The target is human Protein Abitram: MATEPEAAEPVVPSLVDRYFTRWYKPDVKGKFCEDHCILQHSNRICVITLAESHPVLQSGKTIKSISYQISTNCSRLQNKVSGKFKRGAQFLTELAPLCKIYCSDGEEYTVSSCVRGRLMEVNENILHKPSILQEKPSTEGYIAVVLPKFEESKSITEGLLTQKQYEEVMVKRINATTATS

The starting binder is a nanobody, numbered sequentially along its chain: EVQLVESGGGVVQPGGSLRLSCAASGFTSDIDFIYWYRQAAGIERELIARIILGVRISYVDSVKGRFTISRDNSENTMYLQMNSLRAEDTGLYYCAKIDILDDDGFEIIWGQGTLVTVSS

Backbone model:
Amino acid sequence: MATEPEAAEPVVPSLVDRYFTRWYKPDVKGKFCEDHCILQHSNRICVITLAESHPVLQSGKTIKSISYQISTNCSRLQNKVSGKFKRGAQFLTELAPLCKIYCSDGEEYTVSSCVRGRLMEVNENILHKPSILQEKPSTEGYIAVVLPKFEESKSITEGLLTQKQYEEVMVKRINATTATS
Amino acid sequence: EVQLVESGGGVVQPGGSLRLSCAASGFTSDIDFIYWYRQAAGIERELIARIILGVRISYVDSVKGRFTISRDNSENTMYLQMNSLRAEDTGLYYCAKIDILDDDGFEIIWGQGTLVTVSS
Repeated sequence: MATEPEAAEPVVPSLVDRYFTRWYKPDVKGKFCEDHCILQHSNRICVITLAESHPVLQSGKTIKSISYQISTNCSRLQNKVSGKFKRGAQFLTELAPLCKIYCSDGEEYTVSSCVRGRLMEVNENILHKPSILQEKPSTEGYIAVVLPKFEESKSITEGLLTQKQYEEVMVKRINATTATS
Repeated sequence: EVQLVESGGGVVQPGGSLRLSCAASGFTSDIDFIYWYRQAAGIERELIARIILGVRISYVDSVKGRFTISRDNSENTMYLQMNSLRAEDTGLYYCAKIDILDDDGFEIIWGQGTLVTVSS
């Protein structure tokens, strides 16, 4: 009989964990701890969220506003959501900005796609109630939904970290801070 | 052909209830993106409720606690239960669903809408 690994909690997985695989992109655009979590559905659709370690999700951080207007001529809110349109969805590169988060302390954060694909929707509810992004970042507080091309599903795996790999990044950050002096 | 057909709209007094249905046919994928929108006269179409990939249910604040979105997979039908209706809820109600196409595209499929009138 094969030796079983030490199992995680045997309780029913969260609904997110039943339908999605968690992938992580640490330090997006070289910004320390601005980590993103990509929830990949089995049908390849990706939901862009902030990872728990993101500065915006830390205690004491207050969001003043969120904007999907990423430049004068580009708003992610203007993506077409109409039953007769077969095209018009914006195409995103991995570094494409999705939104800007303005915090009351004057800090500004840009959320990036991390996934190449067509923008399917953005979460306009966080514009009206920004706190939900902090309260429920992986569910009601998601940023956007992206459809990668079928053949690029392997590229997502190659460019992102599994949860285990991301935990190793987190351990290294802790060790780096405790190793000073 | 991919279609959504809403039904269940009508005239109701404030405080009343309606159950809207959205029958789906012709879909090529089992994607679970279900939306309800409404449009009042002179106002842009507003998202009011959604289910995203079976796990993310959210509502706009003005309907939270009064409206419930749900799905019956065996009938390929989506529902919006509307309770404690107010005059402000008057409008044309649309359902929407996402269909992933064979060519790595997608489209958002809209129904034609069903009219809800809440009058005192």

All structures and effects described here are computed predictions, not measurements, and real binding may differ.

## Step 1: D104Y

The D104Y mutation is predicted to compromise affinity relative to the starting design, our first reference. In CDR3, D104 forms a salt bridge with target R44, lies against target K149 and F150, and hydrogen-bonds to the latter's backbone. With tyrosine, the binder cannot be placed reliably. A small acid probably suits this basic patch better than a bulky neutral ring, and D104 stays.

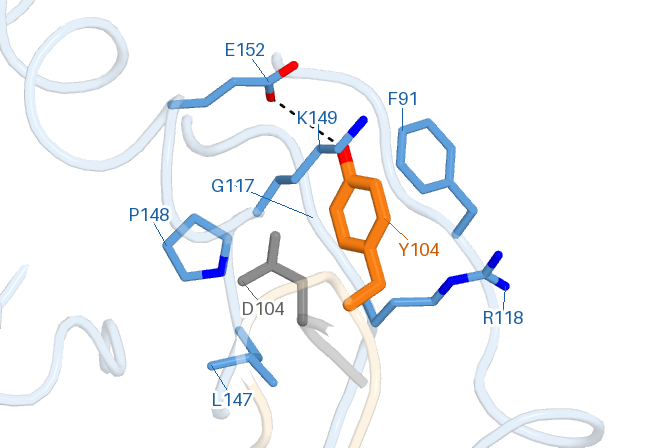
D104Y near target R118, K149 and E152, with the old side chain gray, the new one orange and target residues blue. Only one of the repeated predictions is pictured each time, with dashes for its possible hydrogen bonds; the description keeps to bonds found in a majority of the models.

## Step 2: D99E

According to the model, D99E likely diminishes binding. D99 in CDR3 has no lasting contact with the target, and the variant's binding mode is uncertain, so contacts do not explain the loss. Aspartate, which may help shape the loop, is retained.

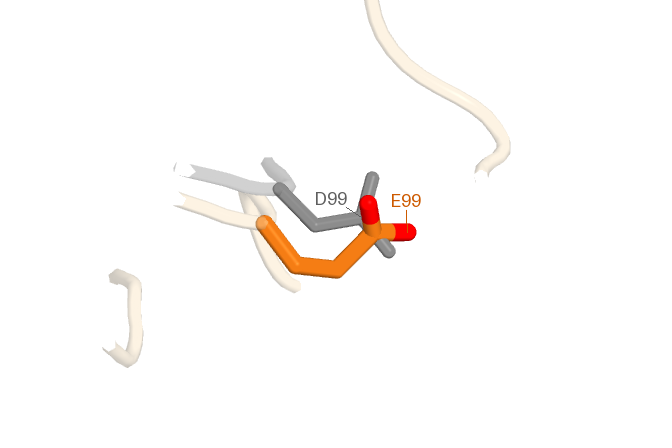
D99E, with no target residue close enough to draw.

## Step 3: L53F

L53F leaves the modelled binder about as sticky toward the target as before. In CDR2, L53 rests against target F20 and H41. The phenylalanine variant yields no dependable structure for comparison, and leucine stays.

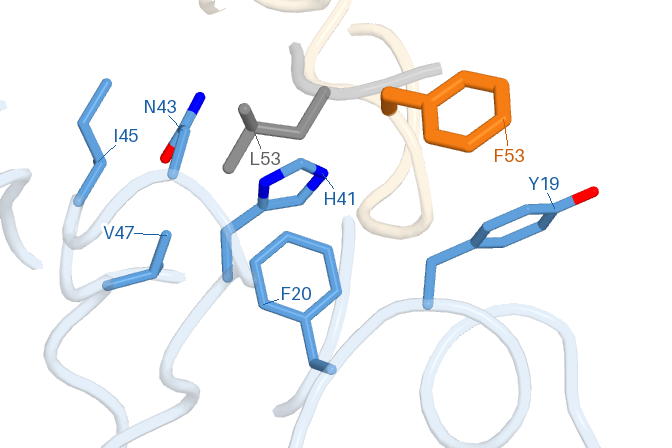
L53F beside target F20, H41 and I45.

## Step 4: F33M + I108R

For F33M + I108R, the predicted change in binding is a large increase. In CDR1, F33 touches target I45 and V145, whereas the more flexible methionine meets target M120 and V145. In CDR3, position 108 trades a nonpolar contact with target V81 for a salt bridge to target E121.

Elsewhere, binder L53 and R56 gain contacts with target I45 and V47, respectively, while binder I52 and I98 lose theirs with target Y142 and M120. Better packing or the new charge pair could be responsible, and this step cannot separate them. Both mutations enter the reference.

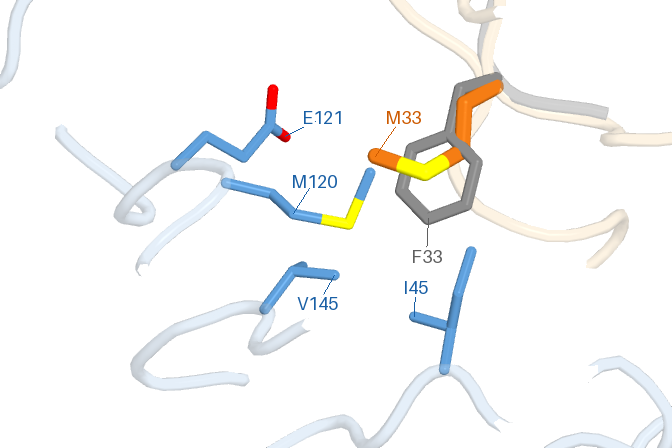
F33M among target I45, M120, E121 and V145.

## Step 5: R56P + L101Y

The R56P + L101Y variant is expected to bind about as tightly as the reference. R56 in CDR2 touches target V47, T139 and Y142 and hydrogen-bonds to the backbone of target S138. Proline keeps only the T139 contact, while CDR3 position 101 merely grazes the target in either form. Gains elsewhere, including a salt bridge from binder K64 to target E140, may compensate. Neither mutation is kept.

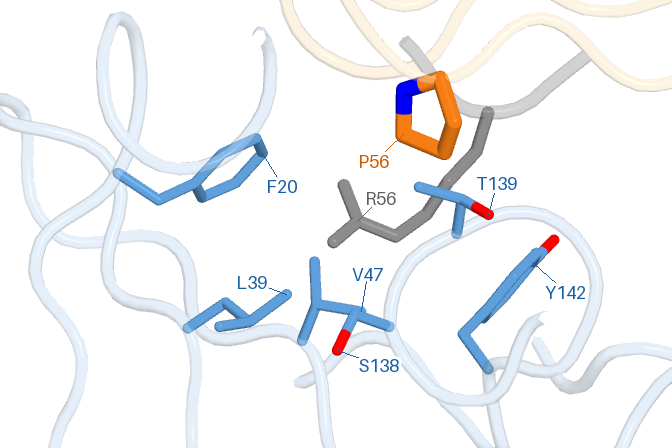
R56P near target V47, S138, T139 and Y142.

## Step 6: R56L

The R56L mutation boosts predicted affinity. Leucine gives up the hydrogen bond to target S138 but still lies against target V47, T139 and Y142. This largely nonpolar patch seems to prefer a hydrophobic side chain to a charged one, which is costly to strip of water. L56 joins the reference.

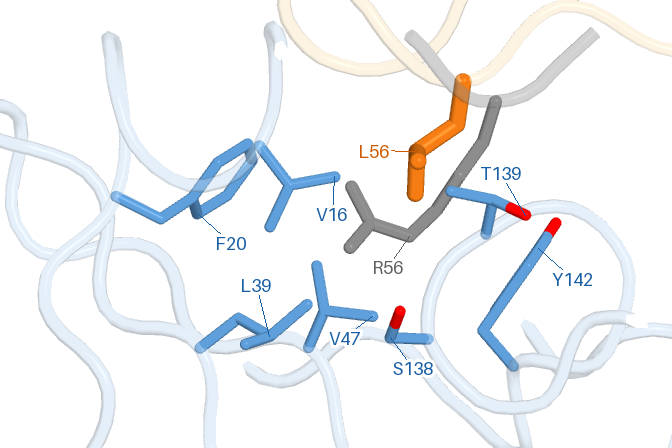
R56L beside target V47, S138, T139 and Y142.

## Step 7: L56M

The model suggests that L56M enhances binding. Methionine preserves leucine's contacts with target V47, T139 and Y142 and also reaches target F20. Its longer, unbranched chain plausibly fills the patch more fully without adding charge. M56 is carried forward.

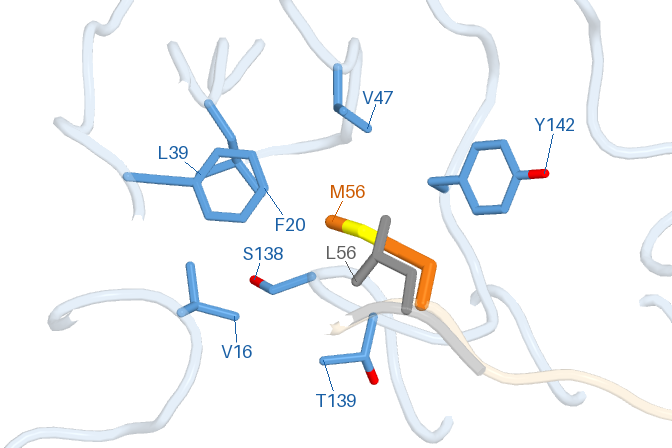
L56M among target F20, V47, T139 and Y142.

## Step 8: L53F

On the current reference, L53F probably makes the modelled binder less sticky. Both side chains touch target F20, H41 and I45, so the ring finds no new partner. Backbone hydrogen bonds appear elsewhere, but target E121 loses its packing with binder Y35 and its salt bridge with binder R108. The extra bulk may shift the binder's seating. L53 stays.

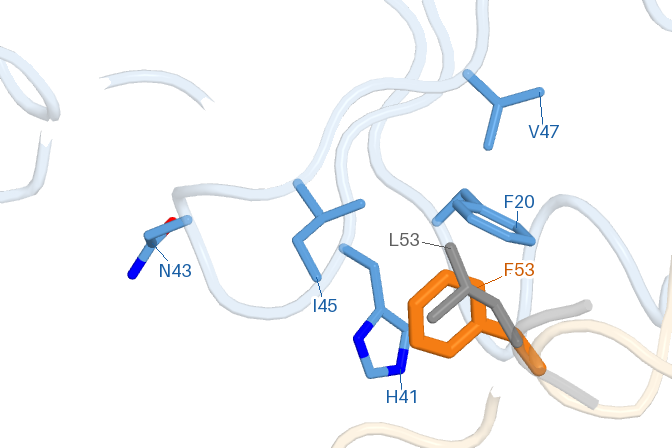
L53F against target F20, H41 and I45.

## Step 9: R108L

For R108L, the computed change in binding is essentially none. Leucine loses the salt bridge to target E121 and only brushes target K80 and K86. That charge pair apparently contributes little, perhaps because its attraction barely repays the cost of displacing water. The reference keeps R108.

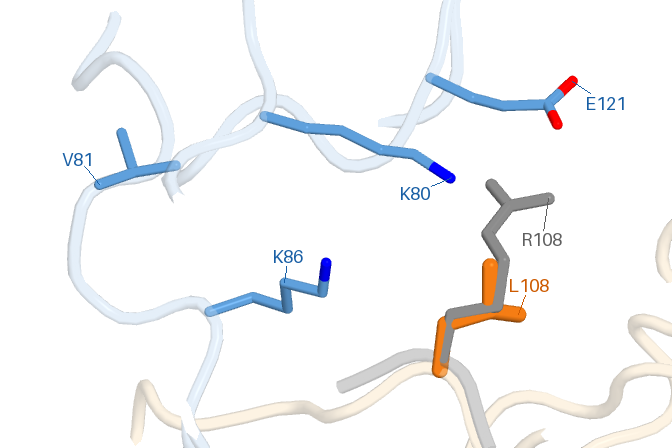
R108L near target K80, V81, K86 and E121.

## Step 10: I52L + M56P

The I52L + M56P variant is predicted to bind less tightly than the reference. In CDR2, L52 settles against target Y142 and V145, which isoleucine only skims. Proline at 56 keeps target T139 and Y142 and adds target E140, but loses target F20 and V47. Losing that hydrophobic reach is a plausible cause, though either mutation could contribute. Both are dropped.

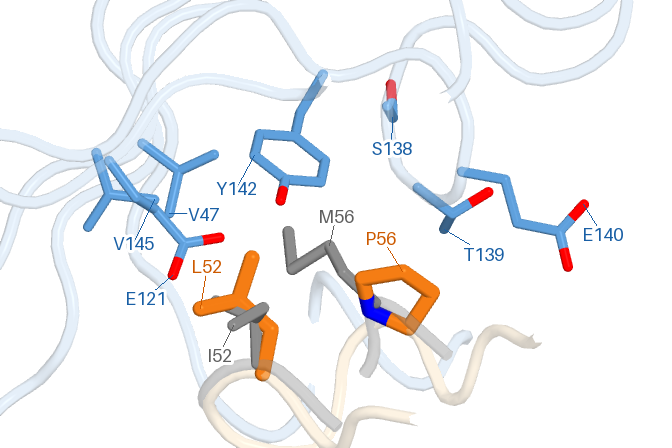
I52L + M56P near target V47, T139, E140, Y142 and V145.

## Step 11: E107D

The E107D mutation spares predicted affinity. E107 in CDR3 sits at the fringe of target V81, G83 and K86, and the shorter aspartate rests on that glycine. The charge is unchanged and the added contact brings no evident benefit, so E107 remains.

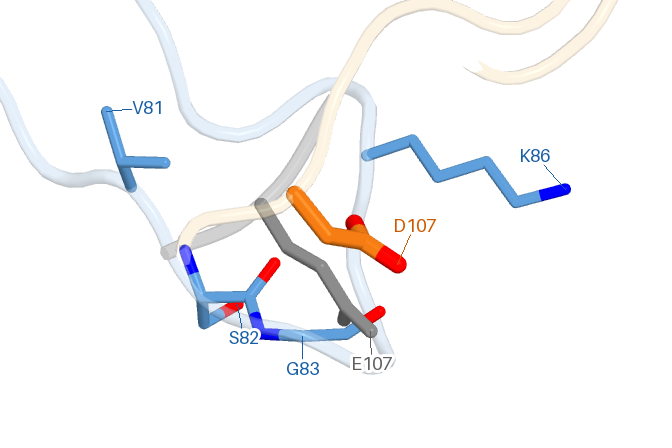
E107D beside target V81, S82, G83 and K86.

## Step 12: D102P

Going by the model, D102P likely has no effect on binding. D102 in CDR3 only grazes target R44, and proline finds no consistent partner. With little contact to lose, this position seems to tolerate a stiffer, uncharged residue. The reference is unchanged.

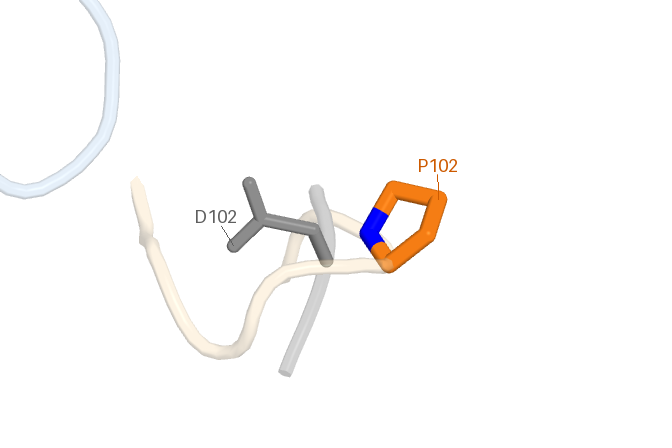
D102P, with no target residue near enough to show.

## Step 13: Y35R

Y35R renders the binder far less sticky in the prediction. Y35 in CDR1 both hydrogen-bonds to target E121 and packs against it. Arginine forms a salt bridge instead, but binder M33 loses target M120 and V145, and binder R50 loses its hydrogen bond to target N123. A complementary charge apparently cannot replace the fit of tyrosine, which is retained.

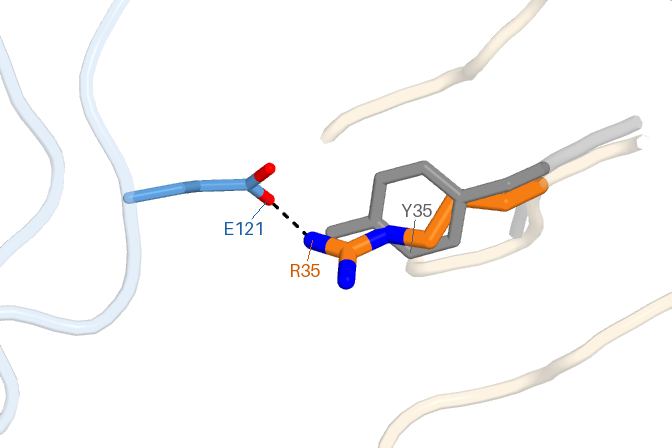
Y35R beside target E121.

## Step 14: R108I

For R108I, the expected change in binding is negligible. Restoring the starting isoleucine exchanges the salt bridge to target E121 for contact with target V81. This undoes half of step 4 at no evident cost, suggesting that F33M supplies most of that gain, although position 56 has since changed too. R108 stays.

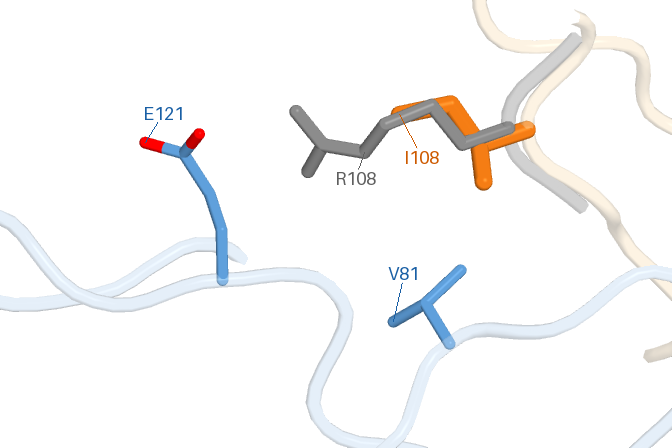
R108I near target V81 and E121.

## Step 15: F106I

The F106I variant is computed to bind about as tightly as the reference. F106 in CDR3 covers target V81, A89, M120 and L147, and isoleucine keeps all but A89. The patch appears to accept hydrophobic bulk with or without an aromatic ring. F106 is retained.

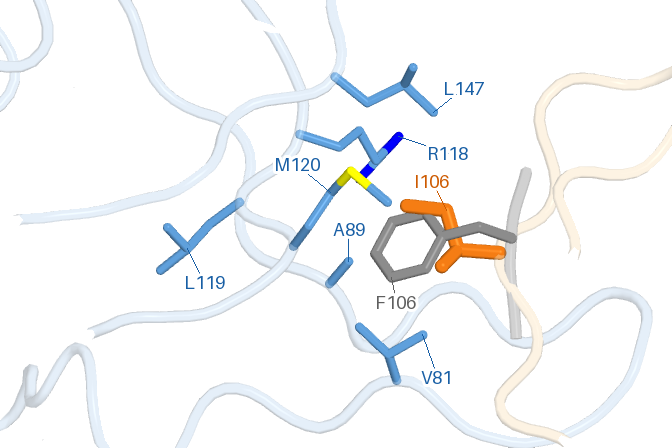
F106I among target V81, A89, M120 and L147.

## Step 16: Y35L

The Y35L mutation severely compromises predicted affinity. Leucine loses both the hydrogen bond and the packing with target E121 and finds no stable replacement. Binder M33 also loses target V145, and binder R50 loses target N123 and E124. Together with Y35R, this suggests that tyrosine both engages the target and helps seat its neighbors. Y35 stays.

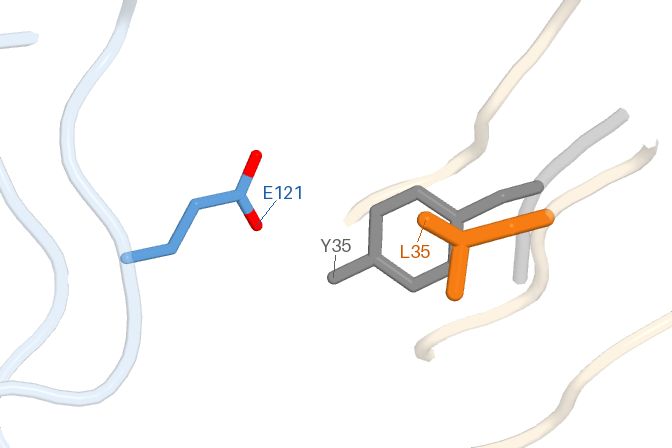
Y35L beside target E121.

## The resulting design

The best design of the series carries F33M + R56M + I108R and is predicted to bind far better than the start: EVQLVESGGGVVQPGGSLRLSCAASGFTSDIDMIYWYRQAAGIERELIARIILGVMISYVDSVKGRFTISRDNSENTMYLQMNSLRAEDTGLYYCAKIDILDDDGFERIWGQGTLVTVSS

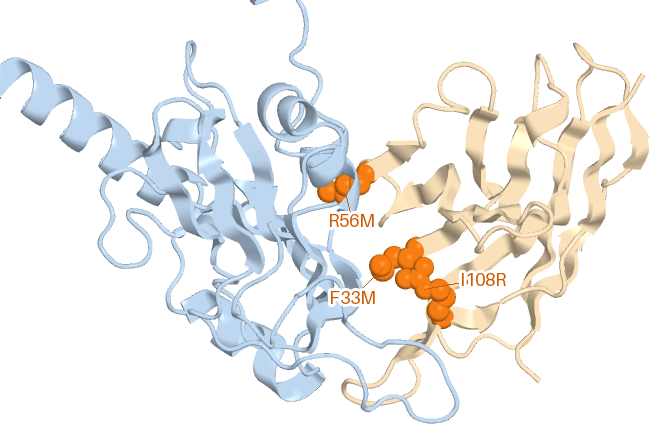
The whole final complex, with the target pale blue, the binder pale orange and the side chains that differ from the start as orange spheres.

The predictions favor a binder that combines a precise polar fit at target E121 with hydrophobic packing nearby. Tyrosine at binder position 35 is the clearest requirement. Binder R50, never varied here, adds salt bridges to target E121 and E124.

Flexible nonpolar side chains are favored at binder position 56, where methionine spans target F20, V47, T139 and Y142, and probably at 33, where it meets target M120 and V145. Leucine suffices at binder position 53, and either phenylalanine or isoleucine serves at 106. Aspartate is preferred to tyrosine at binder position 104, which pairs with target R118 in the final complex. Binder positions 102, 107 and 108 tolerate the substitutions tried.

The predictions argue against replacing binder Y35, even with a charge that complements the target, and against lengthening binder D99 or putting a bulky neutral ring at 104. Less firmly, they also disfavor phenylalanine at 53 and proline in place of M56.